Biochemist: A tryptophan sits on a helix at this site, with glutamates all around it. The target is a PAS domain-containing protein from Alteromonadales, and the binder is an antibody Fv.

Target: MTASIPTKFFDMLPLPILVIESSEETLNHSTVYINPSFINIIGWSLDEIPDKEHWWKTAYPDPQYQKVVERLWEVSVESKDSNNDNFVLLTVNIMTKHHGVKRFKVYTELESALSNGYYVVAFEEVGDSNYLI

Starting design: VH: QVQLQQSGPRLVRPSQTLSLTCAISGDSVSRVLRAWSWIRQSPSRGLEWLGRTSRYNYWRNEYAVSVKSRITVNPDTSRNQFTLQLNSVTPEDTALYYCARHRFFPTSMALVYWGQGTLVTVSS VL: QSALTQPASVSGSPGQSITISCTGTSSDVESYRSFTWYQQHPDKAPKVLLYYVDMRGSGVSSRFSGSKSGNTASLTISGLQAEDQADYHCSSLAKKRRTVFGGGTKLTVL

Computed backbone of the complex, before any changes:
């Protein structure tokens, strides 16, 4: 269990939240906490998405779309305007458990405010008007 | 547009420290999600990754098992470069040395941008 | 000792397809999803061909394709051309984020 995670704070937030534990041993990082908003809006339980491999297969079930997401990460990381040292922002289609595919802005923390070895992923659902791209 | 320019001695005597520098243009050594490595190549061993300095959540260094006791790789943010120091060299350290930047991606760390190479001879 | 094993050489004729294998031989190799292939011509630095098993690098021809089965990655070059004559290296990520290379494969175009 991760004793340093402020679960009461995350539980009050209306945005879906994952907390991820990084490791020296693997890039397949573990999901260690999800908040109630994640369960209510996206739907998958911690048991269903215990690590990055399970999360990616669940969120992006089409293997070709997974490659699109990989390329979006690459573009964000290589961008000339990526002076943002706090997070990476992607806008992607995510398979939800109960409501099909929905589009989210996904914020991945780069410099953790929690403690060394953890980082937060936050989700912001976008409306239909964002289909412009 | 990212370019890596190597400098350093081409001849080093046994037992001395090999020091190489890799100057970066078109990027920053201190930028998050960047990883910077040294690789060497010889006819007998082929390509051999030596070590890396990187920043994801914080600065990390990783080193190949074969050289772990003798190697240091450091960023130099003030000069926008990174360095290799390999202590106690022997003739078996004679090789073509490359610096390179990884494609620092969560599931792949491919080496995309390479320096020009520096042939280092360790000989008395 | 290399954690990745490649054949020392392969050959083919123009227009043929050839495949170069790269087999992980140690539990040190992480997941095998991180396989990378490089092409190296004489007197030049390696150039990335494929990363993440089968994603092509910038400007790389679709004649280069990749696959994986278990702990073995494969590079396939279709429509072999004279300029494909080069050394080919595979690489992967080992435990503790260490990078490892295979021994390299010399491709001869006959």
């Amino acid at each position: 269990m991760t004793a340093s995670i402020p679960t009461k704070f995350f539980d009050m937030l209306p945005l879906p939240i994952l907390v991820i534990e990084s490791s020296e041993e693997t890039l397949n990082h573990s999901t260690v906490y999800i908040n109630p908003s994640f369960i209510n809006i996206i739907g998958w339980s911690l048991d269903e998405i215990p690590d990055k491999e399970h999360w990616w297969k669940t969120a992006y079930p089409d293997p070709q779309y997974q490659k699109v997401v990989e390329r979006l990460w690459e573009v964000s990381v290589e961008s000339k305007d990526s002076n943002n040292d706090n997070f990476v922002l992607l806008t992607v289609n995510i398979m939800t458990k109960h409501h099909g595919v929905k589009r989210f802005k996904v914020y991945t923390e780069l410099e953790s405010a929690l403690s060394n070895g953890y980082y937060v992923v936050a989700f912001e659902e976008v409306g239909d008007s964002n289909y412009l791209i | 547009q990212v370019q890596l320019q190597q400098s350093g001695p081409r001849l080093v005597r046994p037992s001395q420290t090999l020091s190489l520098t890799c100057a970066i243009s078109g990027d920053s050594v201190s930028r998050v999600l960047r990883a910077w490595s040294w690789i060497r190549q010889s006819p007998s061993r082929g390509l051999e990754w030596l070590g890396r300095t990187s920043r994801y959540n914080y600065w990390r260094n990783e080193y190949a098992v074969s050289v772990k006791s003798r190697i240091t790789v450091n960023p130099d943010t003030s000069r926008n470069q990174f360095t290799l120091q390999l202590n106690s060299v022997t003739p078996e350290d004679t090789a073509l040395y490359y610096c390179a930047r990884h494609r620092f991606f969560p599931t792949s760390m491919a080496l995309v941008y390479w320096g020009q190479g520096t042939l280092v001879t360790v000989s008395s | 000792q290399s954690a990745l094993t490649q054949p020392a050489s392969v050959s083919g004729s123009p227009g043929q397809s050839i495949t170069i294998s790269c087999t992980g031989t140690s539990s040190d190799v992480e997941s095998y999803r991180s396989f990378t292939w490089y092409q190296q011509h004489p007197d030049k630095a390696p150039k990335v061909l494929l990363y993440y098993v089968d994603m092509r690098g910038s400007g790389v021809s679709s004649r280069f394709s990749g696959s994986k089965s278990g702990n073995t990655a494969s590079l396939t070059i279709s429509g072999l051309q004279a300029e494909d004559q080069a050394d080919y290296h595979c690489s992967s990520l080992a435990k503790k984020r260490r990078t490892v290379f295979g021994g390299g494969t010399k491709l001869t175009v006959l």

How do they meet?

Structural biologist: Every structure and verdict here comes from computation, and none from measurement. Numbering runs sequentially along each chain; binder residues carry VH or VL, and the rest are the target's. That tryptophan, W73, meets VH F105 and VH P106 of CDR-H3. VH arginines pair with E74, E78 and E111, while VL reaches both the helix and the loop from E25 to L27.

Biochemist: How does VL E30S alter recognition of the target?

Structural biologist: Predicted recognition worsens. The CDR-L1 glutamate rests against T26 and hydrogen-bonds to it and to the L27 backbone. Serine only grazes E25 and T26, probably being too short to make those bonds.

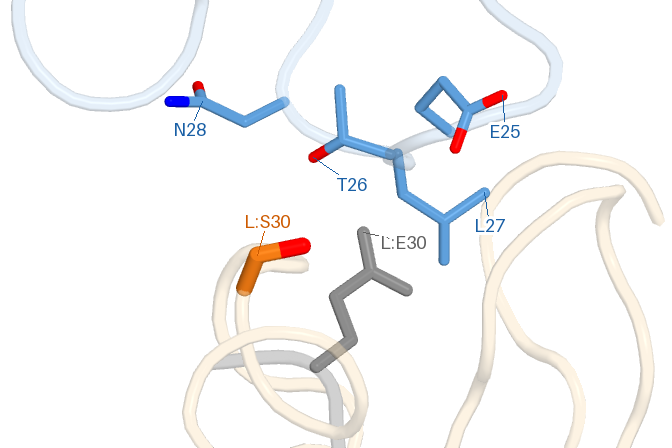
VL E30S near E25, T26 and L27, with the old side chain gray, the new one orange and target residues blue. The close-ups each come from a single predicted structure, whose polar contacts are dashed; only those that persist from model to model count as bonds in the text.

Biochemist: Do VH R34I and VL K96E together help, hurt or do nothing?

Structural biologist: They hurt badly in the prediction. In the starting design, VH R34 of CDR-H1 contacts V77 and hydrogen-bonds to its backbone, while VL K96 of CDR-L3 forms a salt bridge with E25. This candidate cannot be placed reliably. Isoleucine's side chain cannot donate that bond, and glutamate may repel E25, so either change could be responsible.

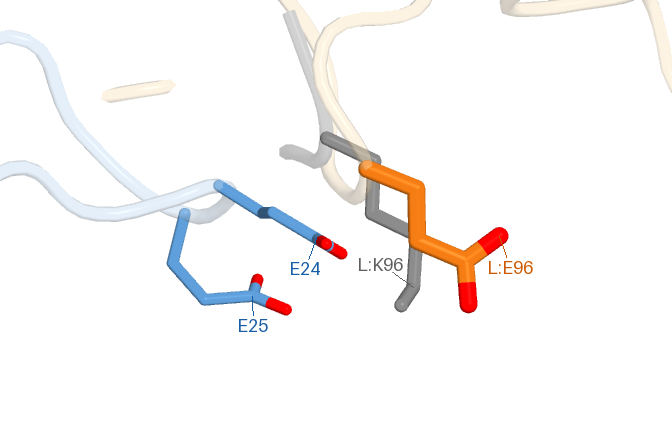
VL K96E beside target E24 and E25.

Biochemist: Does VH R34M with VH Y56L loosen the binder's hold?

Structural biologist: Yes, the expected hold is greatly reduced, and no trustworthy pose emerges. Methionine keeps much of arginine's length but lacks its charge and hydrogen-bond donors. The CDR-H2 tyrosine only brushes L110, E111 and Y119, so I suspect the arginine's loss, though the pair cannot establish that.

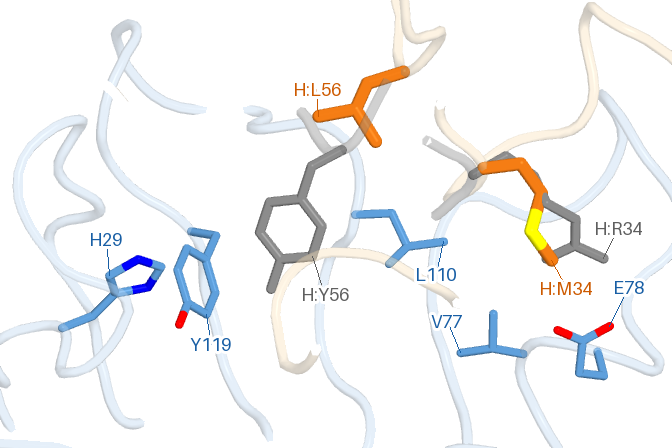
VH R34M and VH Y56L with target H29, V77, E78, L110 and Y119.

Biochemist: Should VL Y52R with VL D54E count as a gain-of-binding variant?

Structural biologist: No, it loses predicted binding. In CDR-L2, arginine stays against E70 and replaces tyrosine's hydrogen bond with a salt bridge. Glutamate, however, loses aspartate's bridge to K67, and nearby VL Y51 and VL M55 let go of R71. Suitable charges apparently need suitable geometry too.

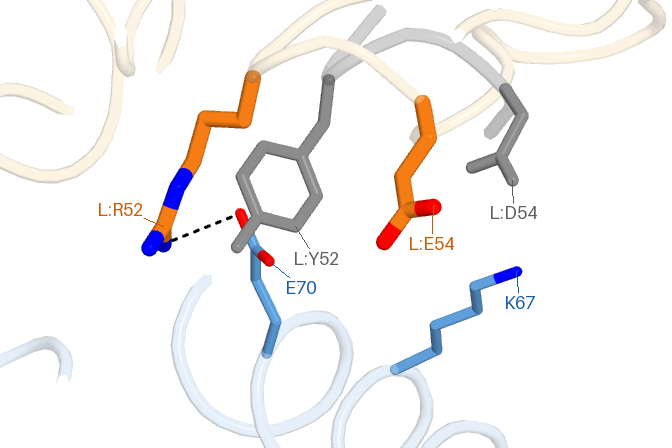
VL Y52R and VL D54E near target K67 and E70.

Biochemist: Would VH R34K alone strengthen the grip?

Structural biologist: No, the modelled grip is far weaker than the starting design's, with no dependable pose. Lysine preserves the positive charge, so charge alone seems insufficient. Arginine's longer reach and flat, hydrogen-bonding guanidinium group may be what suits the V77 backbone.

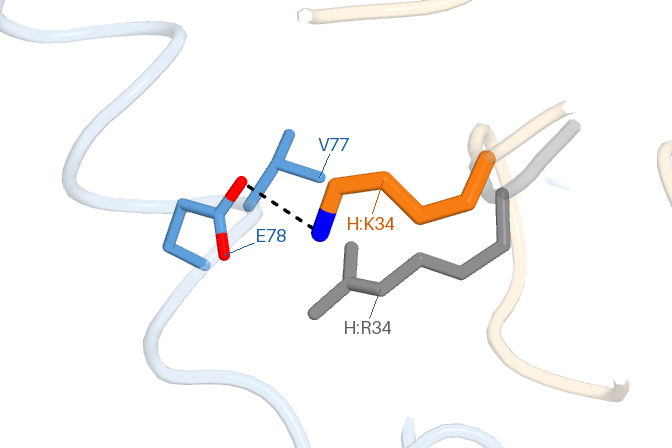
VH R34K beside target V77 and E78.

Biochemist: Does VH R103V make this a better binder?

Structural biologist: Yes, by prediction, and it becomes the best design so far. The CDR-H3 arginine lies against E74 and forms a salt bridge with it; valine gives up the bridge but nestles against both E74 and E78. Elsewhere, VH Y56 gains contact with H29 and a hydrogen bond to K52, and VH F104 reaches L27. The smaller side chain may let the surrounding loops settle closer.

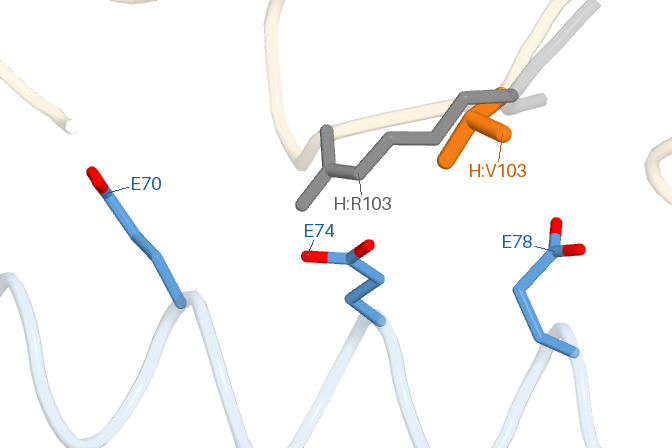
VH R103V with target E70, E74 and E78.

Biochemist: With that valine carried forward, how does VH V32T affect recognition?

Structural biologist: Computed recognition worsens sharply. The CDR-H1 valine sits against D85 and L110, whereas threonine hardly reaches L110. The salt bridge from VH R34 to E78 goes, as do the recently gained K52 and L27 contacts. The two side chains are similar in shape, which suggests a hydroxyl is poorly tolerated beside L110.

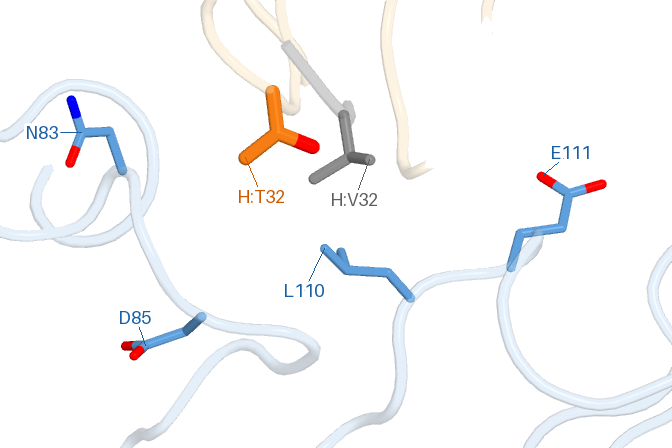
VH V32T among target N83, D85, L110 and E111.

Biochemist: How would you rate VL K96G: helpful, harmful or neutral?

Structural biologist: Very harmful to predicted binding. In the best design so far, this lysine leans on E25, and their backbones share a hydrogen bond. Glycine could in principle keep that bond, but the candidate has no reliable pose. Lost packing, lost charge or a floppier loop could each contribute.

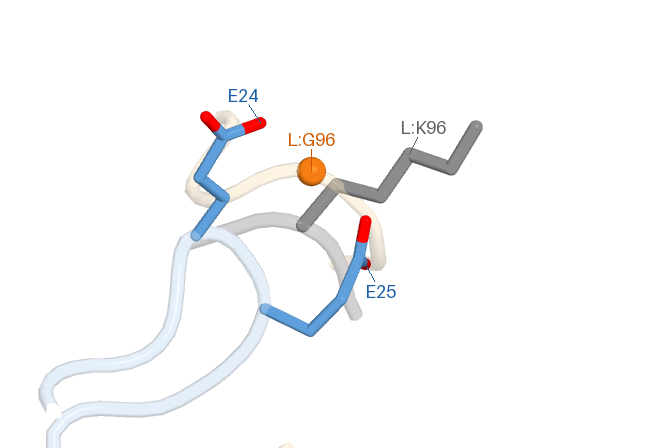
VL K96G next to target E24 and E25.

Biochemist: Does VH R31V with VL G57T reduce the hold?

Structural biologist: Yes, the modelled hold is reduced. The CDR-H1 arginine hydrogen-bonds to the S79 backbone; valine instead touches K80 and D81. The binder shifts, losing the salt bridges from VH R34 to E78 and VH R55 to E111. VL position 57 has no lasting target contact either way, though an indirect effect remains possible.

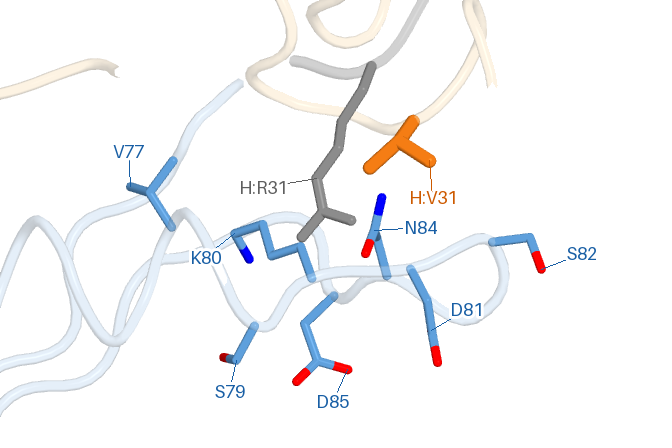
VH R31V near target S79, K80 and D81.

Biochemist: Is VH Y58R with VH V103R a gain-of-binding variant?

Structural biologist: No, computed binding falls a long way. At VH position 58, a glancing contact with S22 becomes a salt bridge with E24. The restored VH R103 pairs with E74 again but lies near the positive R71, while VH Y56 loses K52 and VH F104 loses L27. Undoing the valine probably explains part of the fall, and the added salt bridges do not compensate.

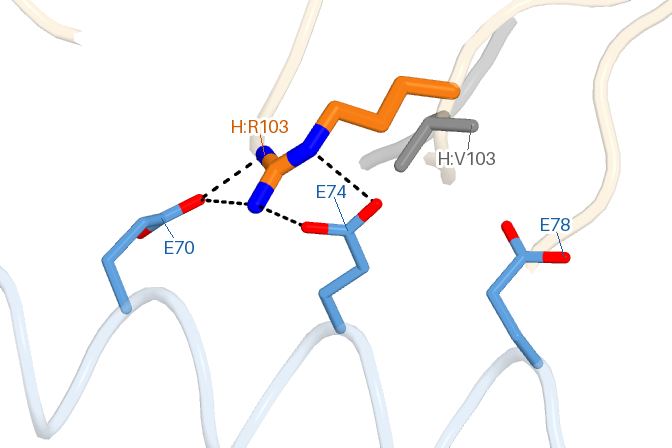
VH V103R with target E70, E74 and E78.

Biochemist: Would VH M109L tighten the grip?

Structural biologist: No, predicted binding stays roughly where it is. Methionine and leucine both rest on L27, although VH V103 loses its contact with E74. Either hydrophobic side chain seems adequate at this CDR-H3 position, and the best design so far keeps methionine.

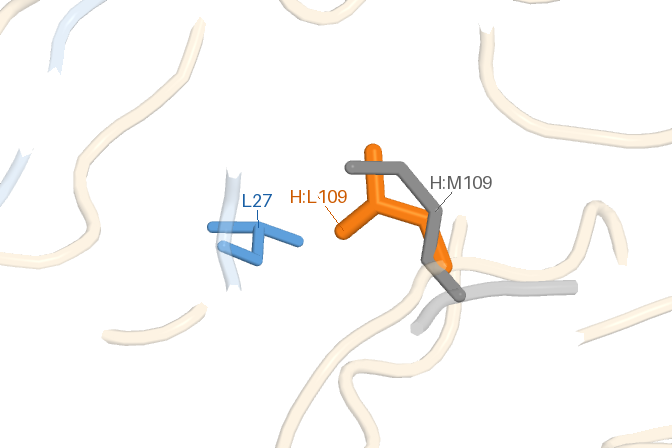
VH M109L beside target L27.

Biochemist: Do VH L33F and VH S108Q make a better binder?

Structural biologist: No, a far worse one in the prediction, without a credible pose. The CDR-H1 leucine fits against V77 and L110, and the CDR-H3 serine just skims L27. Both replacements are larger, so crowding is plausible, but there are no dependable contacts to confirm it.

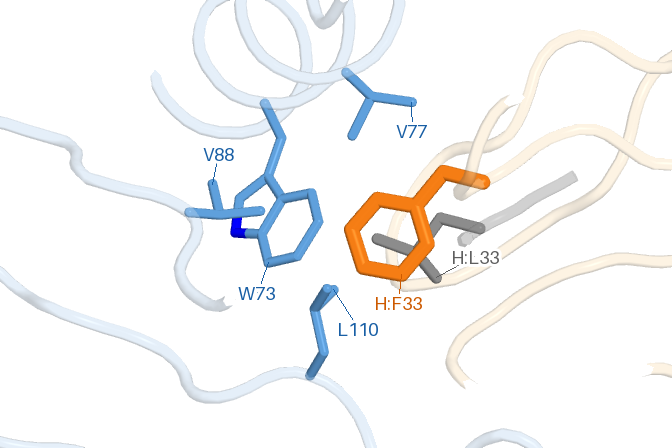
VH L33F among target W73, V77, V88 and L110.

Biochemist: What do VL M55F and VL R97L do to recognition?

Structural biologist: Predicted recognition improves, and both join the best design so far. In CDR-L2, phenylalanine keeps methionine's contacts with K67 and R71 but not E70. In CDR-L3, arginine hydrogen-bonds to the S23 backbone and lies along E24, E25 and T26; leucine drops that bond and covers E25, T26 and L27. Nonpolar packing may outweigh the lost hydrogen bonds, including others to K52 and R71, but neither change can take the credit alone.

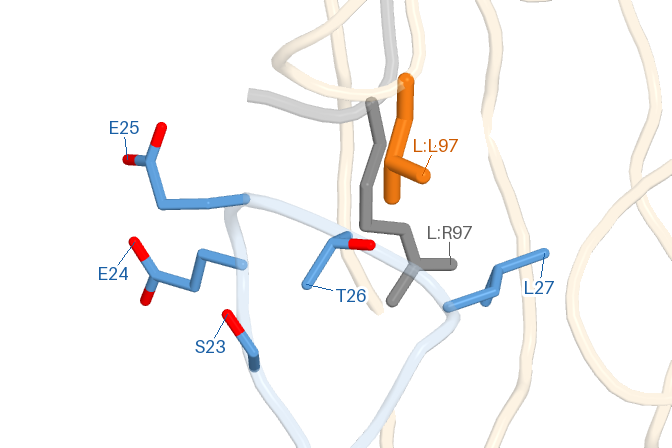
VL R97L along the target loop from S23 to L27.

Biochemist: On that background, does VH S108A with VL Y51H help, hurt or neither?

Structural biologist: It hurts modelled binding. Alanine, like serine, scarcely meets L27. The framework tyrosine, though, hydrogen-bonds to R71 and E74 and presses against the latter, while the shorter histidine only brushes E74. That loss is the likelier cause.

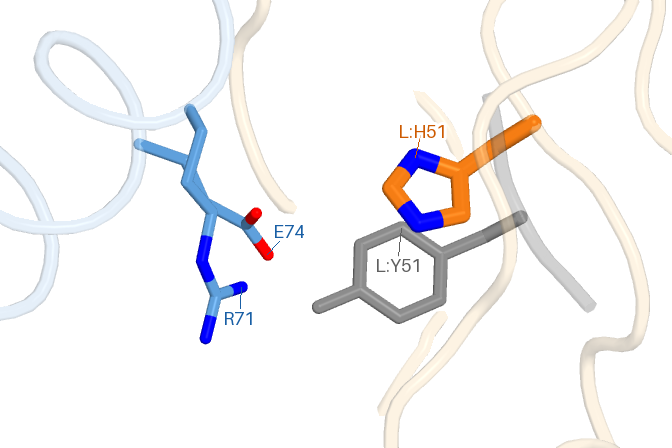
VL Y51H near target R71 and E74.

Biochemist: Does VH F105S with VL R33K weaken the hold?

Structural biologist: Yes, the expected hold is much weaker. Phenylalanine lies against E74, whereas serine makes only faint contact with L27, E70 and W73. In CDR-L1, lysine trades arginine's salt bridge with E70 for one with E53. VH F104 also loses L27, and VH T107 loses N28 and K52, suggesting that the pair unsettles CDR-H3.

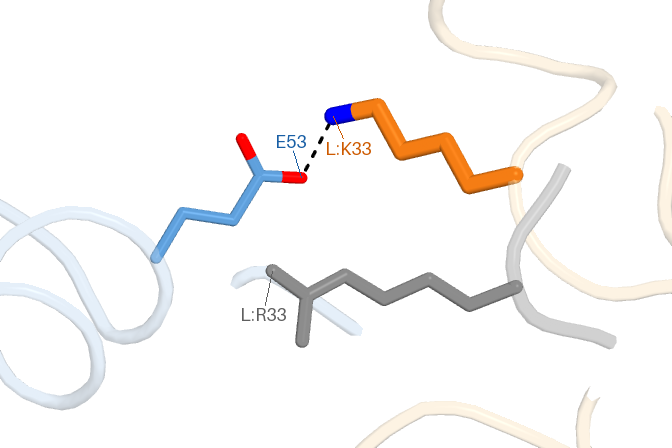
VL R33K near target E53, with the old binder laid onto the new pose.

Biochemist: Which design comes out best overall?

Structural biologist: The one carrying VH R103V, VL M55F and VL R97L. It is predicted to bind far better than the start, with a confidently modelled interface.

Final design: VH: QVQLQQSGPRLVRPSQTLSLTCAISGDSVSRVLRAWSWIRQSPSRGLEWLGRTSRYNYWRNEYAVSVKSRITVNPDTSRNQFTLQLNSVTPEDTALYYCARHVFFPTSMALVYWGQGTLVTVSS VL: QSALTQPASVSGSPGQSITISCTGTSSDVESYRSFTWYQQHPDKAPKVLLYYVDFRGSGVSSRFSGSKSGNTASLTISGLQAEDQADYHCSSLAKKLRTVFGGGTKLTVL

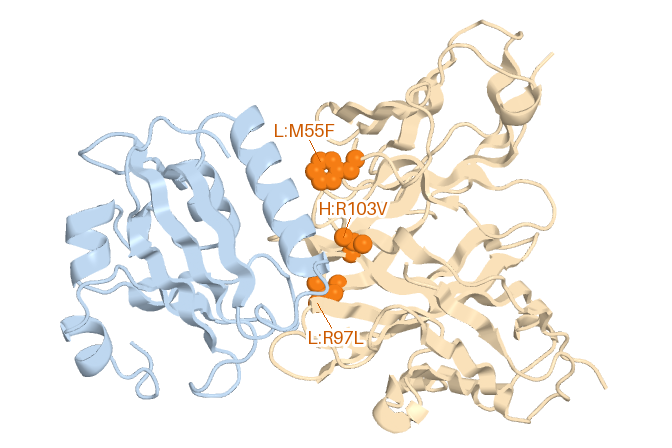
The whole final complex, with the target pale blue, the binder pale orange and the side chains of VH R103V, VL M55F and VL R97L as orange spheres.

Biochemist: So what does this target want from a binder?

Structural biologist: The predictions favor nonpolar packing framed by well-placed polar contacts. Along the helix, that means compact VH V103 against E74 and E78, aromatic VH F105 on E74, VH P106 on W73, and VL F55 against K67 and R71. Hydrophobic VH F104, VH M109 and VL L97 gather around L27, with leucine also tolerated at VH position 109. Aliphatic VH V32 and VH L33 cover L110.

Around these, they favor arginine at VH position 34 for the V77 backbone and E78, glutamate at VL position 30 for T26, and lysine at VL position 96 beside E25. VH R31, VL R33, VL Y51, VL Y52 and VL D54 also look worth keeping, though that evidence comes from paired changes.

They argue against shortening those polar side chains, putting a hydroxyl at VH position 32, or assuming that lysine can stand in for arginine. Although the site is acidic, they also give no support to adding arginines merely to make salt bridges.